A glutamate on a helix of the target, a RidA family protein from Alphaproteobacteria, lies at the centre of the site considered here. The binder is a nanobody, numbered sequentially along its chain. All structures and outcomes are computed, and none of these nanobodies has been made or assayed.

Target sequence: MTVKLFTPPTLPKRGGYSQVCEVTSGKLILIAGQVPHDVNDKMVGEGSFEAQVEQVFRNLDAALKAAGGSMKSLVKIMNYCVASVSYEERMVYRTVRDRHVDTANPPVSTFIYVVRLAQPNWLFEMDAMAVIDG

Starting nanobody: QVQLQESGGGVVGPGGSLRLACAFSGRTDGISTMAWFRQTPGEERDFVAAILRDSGLTSYGDFVEGRFTITRDNAKNTVNLQMNFLKPEDTADYYCAAHDKSEGPKGRRYWGQGTQVTVSS

The two are predicted to dock like this:
């Protein structure tokens, strides 16, 4: 298999992401941090973490399609949110994520809180890596 | 200030159901999320469920496995947890929580005092 996503028995099982991704071949696609702006660079979902996460995932989907892939091509996502986002809102992020990613073979994932993002009204940003059959 | 009051805890046999309720009072306009956690003695509080006040979008802890449903009534300032198919492992103190985004840069979480759920044969 070109891509193997798994959780070895030596690491804890986590809901919604894999612990390890092994890549042996394929085209590596690196995706810049996606922010809650639409194709016209208009802010979407100001003041709403849920709406911003949804737009960021739509942007990720657009980037994947442009590269010839899909959400099934994801191997890694890096999630950044600002300190004003509550723990409970972060847990609801999982519901939004699971509507977009391949939940049968989810990418590896990091989710961290940051002091700020590049613009003061952004609550969420995500970069990603994908692998597409060559 | 936000006050939370839980109700609905009790004793039930395996496979049974309970409905927990939480009423919020005081200055509630800034409440953005409502949640349930649970705790067994000697352990940290464990996430059960959350609901966004405005959209109603929900999330659940993995152990819930489709058995619990969180709902809210914004007009009454309540959040409820319907618990079905209860197992002995669900025995815990259940705590209601609310997060007020208007209090400081990170907001503030408020806790209820808890309600005991006991599942015994």
């Amino acid at each position: 298999m070109t891509v193997k996503l798994f959780t070895p028995p030596t690491l804890p099982k986590r809901g919604g992401y894999s612990q390890v991704c092994e890549v042996t071949s394929g085209k590596l696609i690196l995706i810049a941090g996606q922010v809650p702006h639409d194709v016209n660079d208009k802010m979407v979902g100001e003041g709403s973490f849920e709406a911003q996460v949804e737009q960021v995932f739509r942007n990720l989907d657009a980037a994947l399609k442009a590269a010839g892939g899909s959400m099934k091509s994801l191997v890694k996502i890096m999630n950044y949110c600002v300190a004003s986002v509550s723990y409970e809102e972060r847990m609801v992020y999982r519901t939004v994520r699971d509507r977009h990613v391949d939940t049968a073979n989810p990418p590896v994932s990091t989710f961290i809180y940051v002091v700020r993002l590049a613009q003061p009204n952004w609550l969420f940003e995500m970069d990603a890596m994908a692998v597409i059959d060559g | 200030q936000v006050q939370l009051q839980e109700s609905g805890g009790g004793v039930v046999g395996p496979g049974g159901s309970l409905r927990l309720a939480c009423a919020f009072s005081g200055r509630t306009d800034g409440i953005s999320t409502m949640a349930w956690f649970r705790q067994t003695p000697g352990e940290e509080r464990d996430f059960v469920a959350a609901i966004l006040r405005d959209s109603g979008l929900t999330s659940y802890g993995d152990f819930v496995e489709g058995r619990f449903t969180i709902t809210r009534d914004n007009a009454k300032n309540t959040v409820n947890l319907q618990m079905n198919f209860l197992k002995p492992e669900d025995t815990a103190d259940y705590y209601c929580a609310a997060h007020d985004k208007s209090e400081g840069p990170k907001g503030r979480r408020y806790w209820g005092q808890g309600t005991q759920v006991t599942v015994s044969s």

That glutamate, Glu88, meets the binder's Thr33 and Ala35 in CDR1, Ala50 in CDR2 and Arg109 in CDR3. CDR2 also covers target Glu50, Val92 and Thr95, while framework phenylalanines rest against target Tyr87 and Met91. Each variant changes the template, the best nanobody so far.

Q: What happens on changing histidine 99 to arginine and arginine 108 to leucine?

A: The pair is predicted to be harmless, ranking about level, and the template stays. In CDR3, Arg99 keeps the histidine's contact with target Ser86 and adds a salt bridge to Glu88, while position 108 has no steady contact either way. Binder Thr33 loses target Glu89 and binder Ala35 loses Glu88, which may offset the gain.

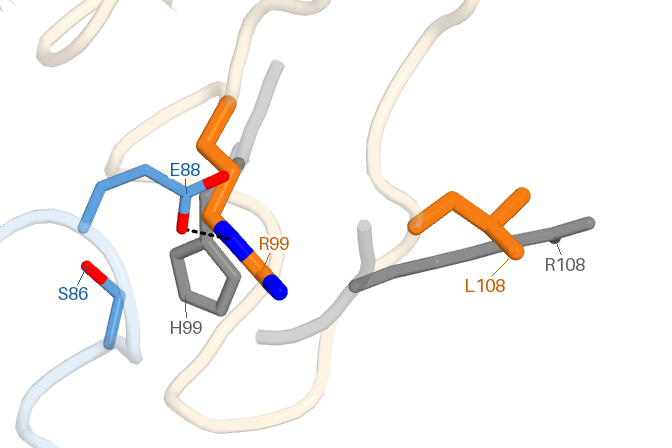
Histidine 99 to arginine and arginine 108 to leucine are shown with target Ser86 and Glu88, old side chains in gray, new in orange and target residues in blue. Here and below, any dashes link polar atoms that lie close in one sampled model; the text counts only contacts that most of the models share.

Q: How do alanine 50 to lysine and leucine 57 to methionine fare?

A: They rank far worse, with no reliable binding pose. In the template, Ala50 touches target Glu88, and Leu57 lies across target Glu50, Val92 and Thr95. Lysine offers Glu88 a complementary charge but may have no room.

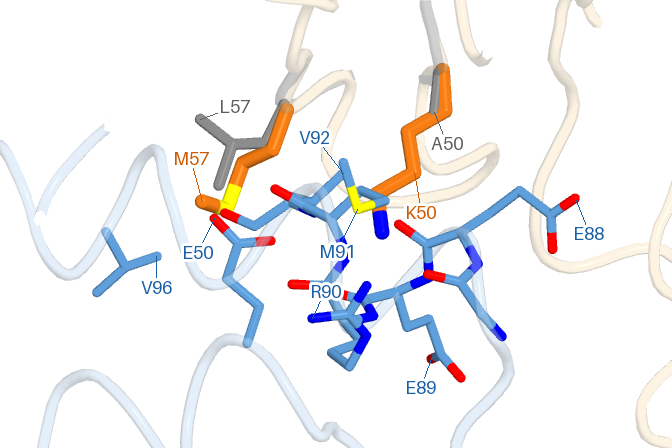
Leucine 57 to methionine and alanine 50 to lysine are overlaid on the template's pose near target Glu50, Glu88 and Val92.

Q: What about leucine 57 to phenylalanine, threonine 58 to isoleucine and arginine 109 to serine?

A: This variant comes out far behind in the prediction, its placement uncertain. Serine cannot reproduce Arg109's salt bridge to target Glu88, and phenylalanine may crowd the leucine's spot by target Val92. Binder position 58 hydrogen-bonds to target Thr95 through its backbone, so its side chain seems a less likely cause.

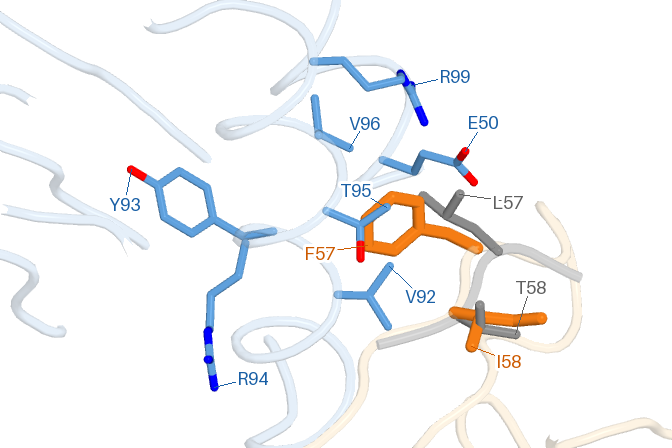
Leucine 57 to phenylalanine and threonine 58 to isoleucine are superimposed on the template's pose by target Glu50, Val92 and Thr95.

Q: What follows from leucine 52 to histidine and lysine 106 to histidine?

A: They are predicted to diminish binding greatly, and no dependable complex emerges. The template's Leu52, in CDR2, rests on target Glu50 and Val92, and its Lys106, in CDR3, on target Ala83. A polar ring may suit the nonpolar valine less well than leucine does.

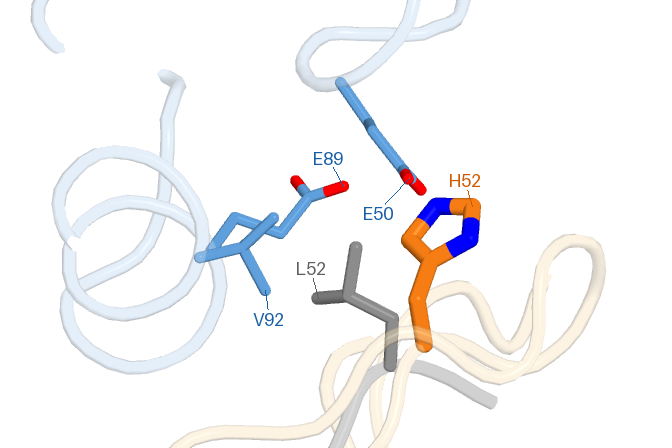
Leucine 52 to histidine appears beside target Glu50, Glu89 and Val92.

Q: Where do proline 105 to glutamine and arginine 109 to phenylalanine rank?

A: Far worse than the template, without a trustworthy pose. Pro105 in CDR3 only grazes target Ser84, though its rigidity may shape the loop. Uncharged phenylalanine cannot replace the arginine's salt bridge to target Glu88.

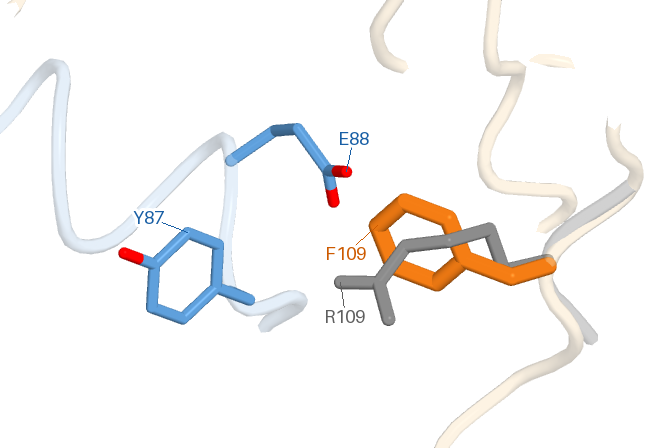
Arginine 109 to phenylalanine is laid over the template's pose near target Tyr87 and Glu88.

Q: What is the effect of leucine 52 to phenylalanine and serine 55 to asparagine?

A: The combination is predicted to be very harmful, leaving the binding mode unresolved. Both original CDR2 residues meet target Glu50, the serine through a hydrogen bond. Each replacement keeps similar chemistry but adds bulk, which suggests a tight fit.

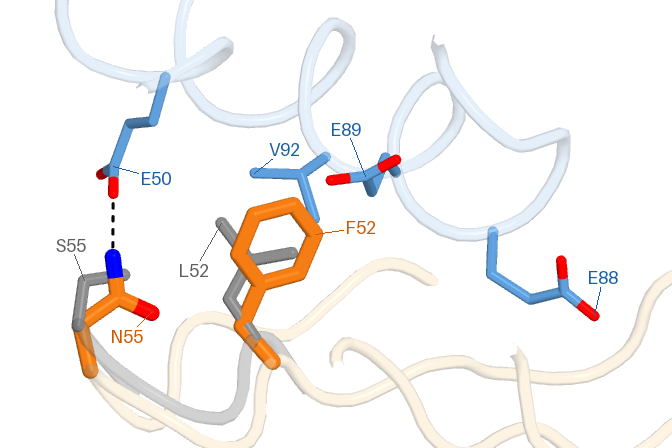
Leucine 52 to phenylalanine and serine 55 to asparagine are drawn with target Glu50, Glu89 and Val92.

Q: What comes of alanine 50 to phenylalanine, leucine 52 to lysine and arginine 109 to tryptophan?

A: Predicted binding is sharply diminished, and the nanobody cannot be placed with confidence. Large rings replace the small neighbour and the charged partner of target Glu88, while a charge replaces the leucine against target Val92. Any of these could be responsible.

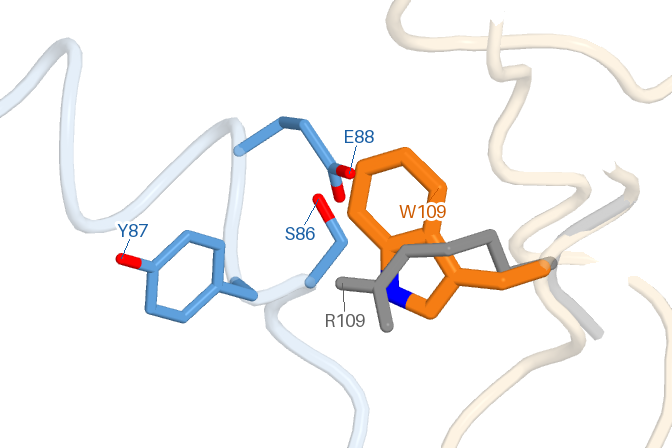
Arginine 109 to tryptophan is overlaid on the template's pose with target Ser86, Tyr87 and Glu88.

Q: How about alanine 50 to isoleucine, leucine 57 to asparagine and proline 105 to serine?

A: The variant ranks far worse and has no convincing pose. Branched isoleucine may not fit where alanine meets target Glu88. The other changes remove a nonpolar neighbour of target Val92 and may loosen CDR3.

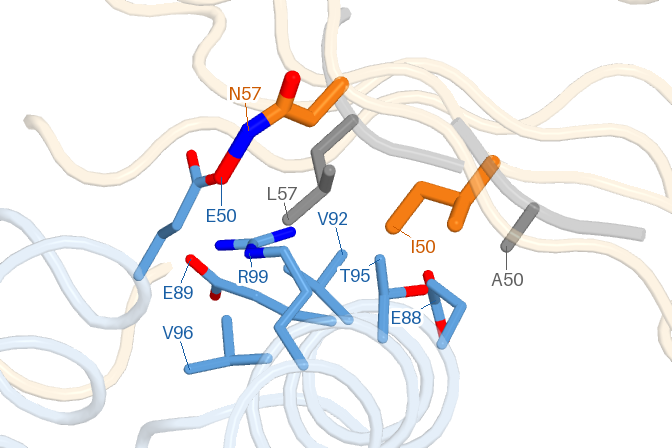
Leucine 57 to asparagine and alanine 50 to isoleucine appear with target Glu50, Glu88 and Val92.

Q: What do threonine 33 to tyrosine, histidine 99 to tyrosine and proline 105 to leucine do?

A: Together they come out far behind in the prediction, with the interface left uncertain. The template's Thr33 touches target Glu88 and Glu89, and its His99 touches target Ser86. Two tyrosines plausibly overfill this short stretch.

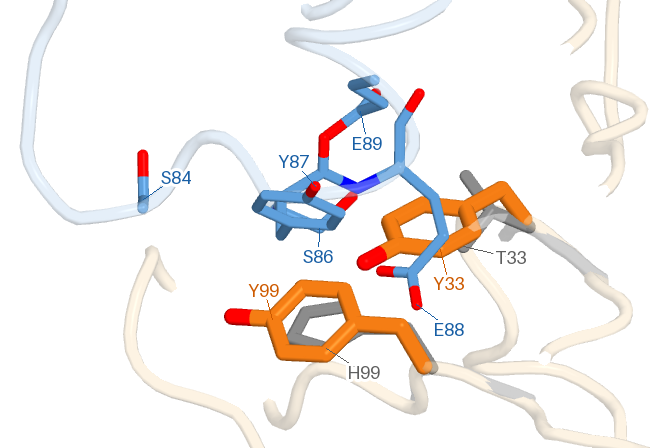
Threonine 33 to tyrosine and histidine 99 to tyrosine are superimposed on the template's pose near target Ser86, Glu88 and Glu89.

Q: How do threonine 33 to serine and threonine 58 to alanine fare?

A: They are predicted to boost binding, and this variant becomes the template. Binder Ser33 keeps target Glu88 but lets go of Glu89. Binder Ala58 retains the backbone hydrogen bond to target Thr95, which needs no particular side chain. These contacts do not explain the gain, and neither change can be credited alone.

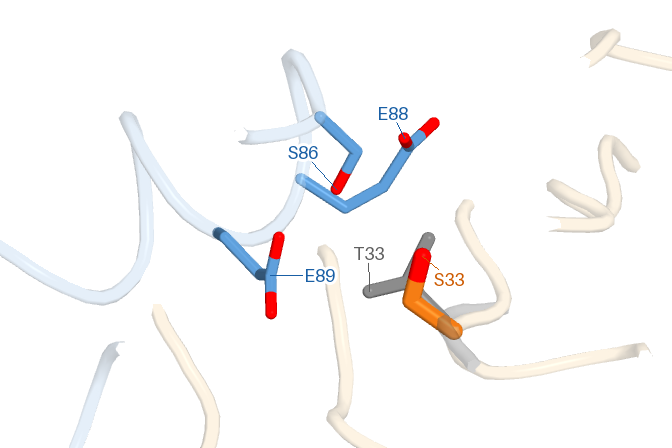
Threonine 33 to serine is shown beside target Ser86, Glu88 and Glu89.

Q: What follows from serine 33 to methionine and proline 105 to leucine?

A: The pair is predicted to be very harmful, yielding no reliable complex. Methionine may be too long for the serine's place beside target Glu88. However, the earlier tyrosine there also came with leucine 105, so losing the proline, which brushes target Ala83 and Ser84, could explain both results.

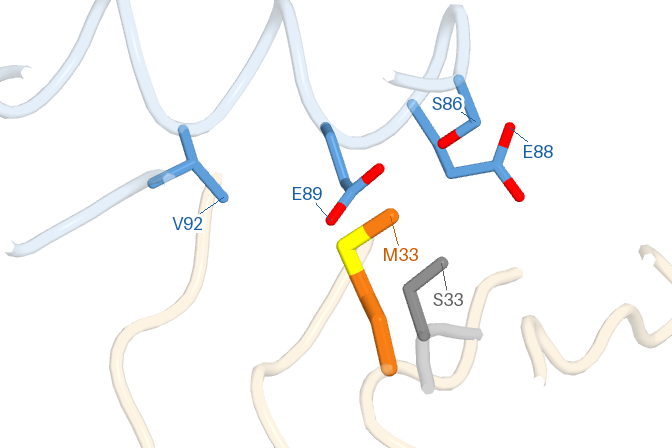
Serine 33 to methionine appears with target Ser86, Glu88, Glu89 and Val92.

Q: What about leucine 57 to serine, serine 59 to glycine and histidine 99 to arginine?

A: This variant comes out ahead in the prediction, and all three changes enter the template. Binder Ser57 trades the leucine's broad contact for a hydrogen bond to target Glu50. Binder Gly59 gives up a hydrogen bond to the backbone of target Met91 and only skims the helix.

In CDR3, Arg99 forms a salt bridge with target Glu88, and Lys101 gains a hydrogen bond to the backbone of target Ser84, although binder Ala35 slips off Glu88. The new polar contacts may outweigh the losses. Arg99 brings no net gain in its earlier pairing, so its benefit may depend on context.

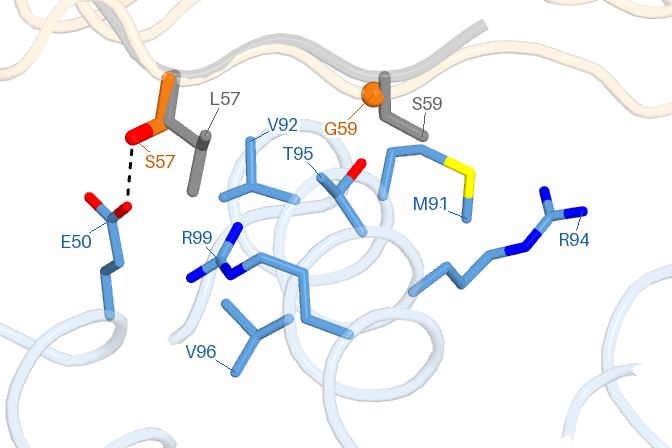
Leucine 57 to serine and serine 59 to glycine are drawn with target Glu50, Met91, Val92 and Thr95.

Q: Where do alanine 50 to asparagine, glycine 59 to phenylalanine and proline 105 to aspartate rank?

A: They rank far worse, and no pose can be trusted. Asparagine may crowd target Glu88, and phenylalanine may collide with target Met91, Val92 and Thr95, which glycine just reaches. Aspartate also brings negative charge toward an acidic site.

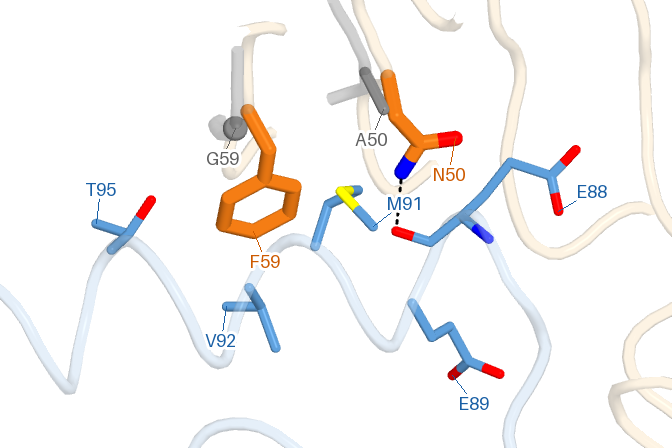
Glycine 59 to phenylalanine and alanine 50 to asparagine appear near target Glu88, Met91 and Val92.

Q: What is the effect of alanine 50 to valine and arginine 99 to asparagine?

A: They are predicted to diminish binding greatly. Valine still touches target Glu88, but asparagine loses the salt bridge to it and hardly reaches target Ser86. Binder Leu52 also loses its contact with target Glu89, and binder Lys101 its bond to target Ser84. The missing charge is a likely cause, though valine's bulk may contribute.

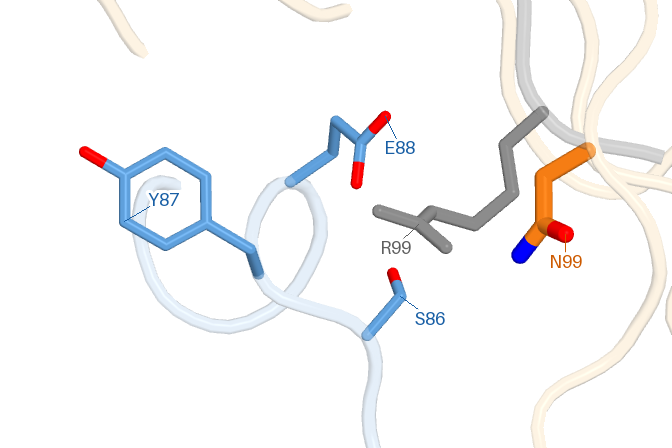
Arginine 99 to asparagine is shown with target Ser86, Tyr87 and Glu88.

Q: What comes of serine 57 to histidine, alanine 58 to phenylalanine and lysine 106 to valine?

A: The prediction puts this variant far behind. Histidine touches target Glu50 without the serine's hydrogen bond, and binder Leu52 loses that glutamate. Valine only grazes target Ser84, where lysine rests in the template. Phenylalanine preserves the backbone bond to target Thr95, so the losses elsewhere seem the likelier explanation.

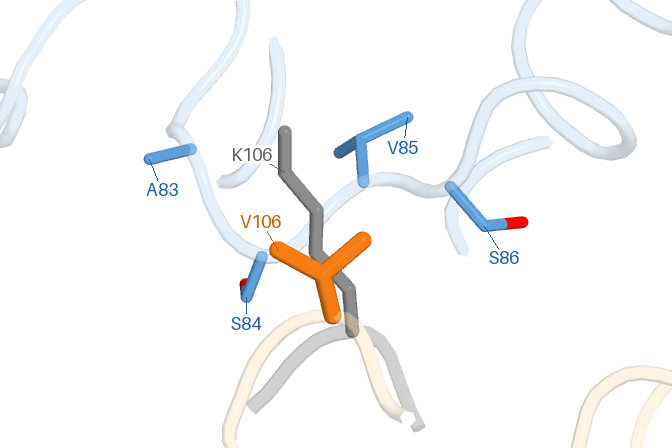
Lysine 106 to valine appears beside target Ala83, Ser84, Val85 and Ser86.

Q: What do alanine 35 to glycine, leucine 52 to valine and serine 55 to glycine do?

A: They are predicted to be very harmful. Neither glycine holds a steady contact, so the Ser55 hydrogen bond to target Glu50 disappears. Valine keeps target Glu89 and Val92 but falls short of Glu50. In the framework, Phe37 loses target Tyr87 and Asp62 its bond to target Gly15, suggesting that the whole nanobody shifts.

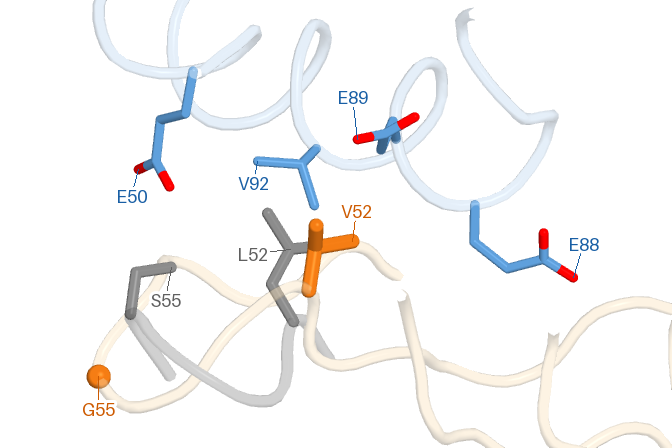
Leucine 52 to valine and serine 55 to glycine are drawn with target Glu50, Glu89 and Val92.

The best design ranks far better than the start and has a confidently predicted interface. It carries threonine 33 to serine, leucine 57 to serine, threonine 58 to alanine, serine 59 to glycine and histidine 99 to arginine.

Final nanobody: QVQLQESGGGVVGPGGSLRLACAFSGRTDGISSMAWFRQTPGEERDFVAAILRDSGSAGYGDFVEGRFTITRDNAKNTVNLQMNFLKPEDTADYYCAARDKSEGPKGRRYWGQGTQVTVSS

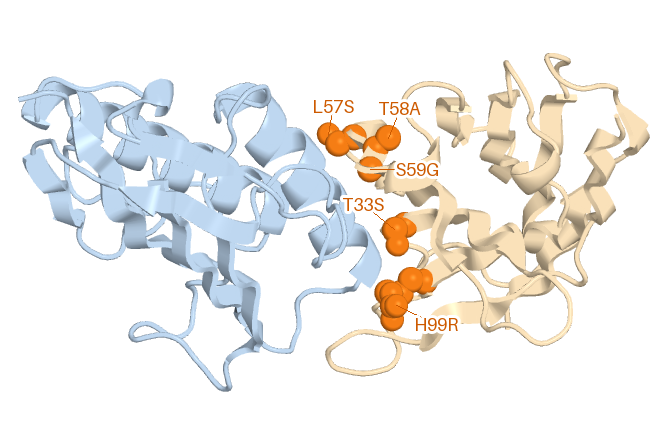
The whole final complex shows the target in pale blue and the binder in pale orange, with side chains that differ from the start as orange spheres.

The predictions favor a binder that meets this target's glutamates with positive charges and small hydrogen-bond donors. Binder Arg99 and Arg109 pair with target Glu88, binder Lys101 pairs with target Glu89, and serines at 55 and 57 bond to target Glu50. Nonpolar contact comes from binder Leu52 on target Val92, and from framework Phe37 and Phe47 around target Tyr87 and Met91. Binder Asp62 pairs with target Arg94, while the binder's backbone at 58 and 60 bonds to target Thr95 and Arg94.

Small side chains are favored at binder positions 33, 50 and 59, close against the helix. The predictions disfavor bulk there or at 57, uncharged replacements for the arginines at 99 and 109, and replacing binder Leu52, Ser55, Pro105 or Lys106. Because every variant combines changes, these preferences are inferred from patterns, and none is established for a single residue.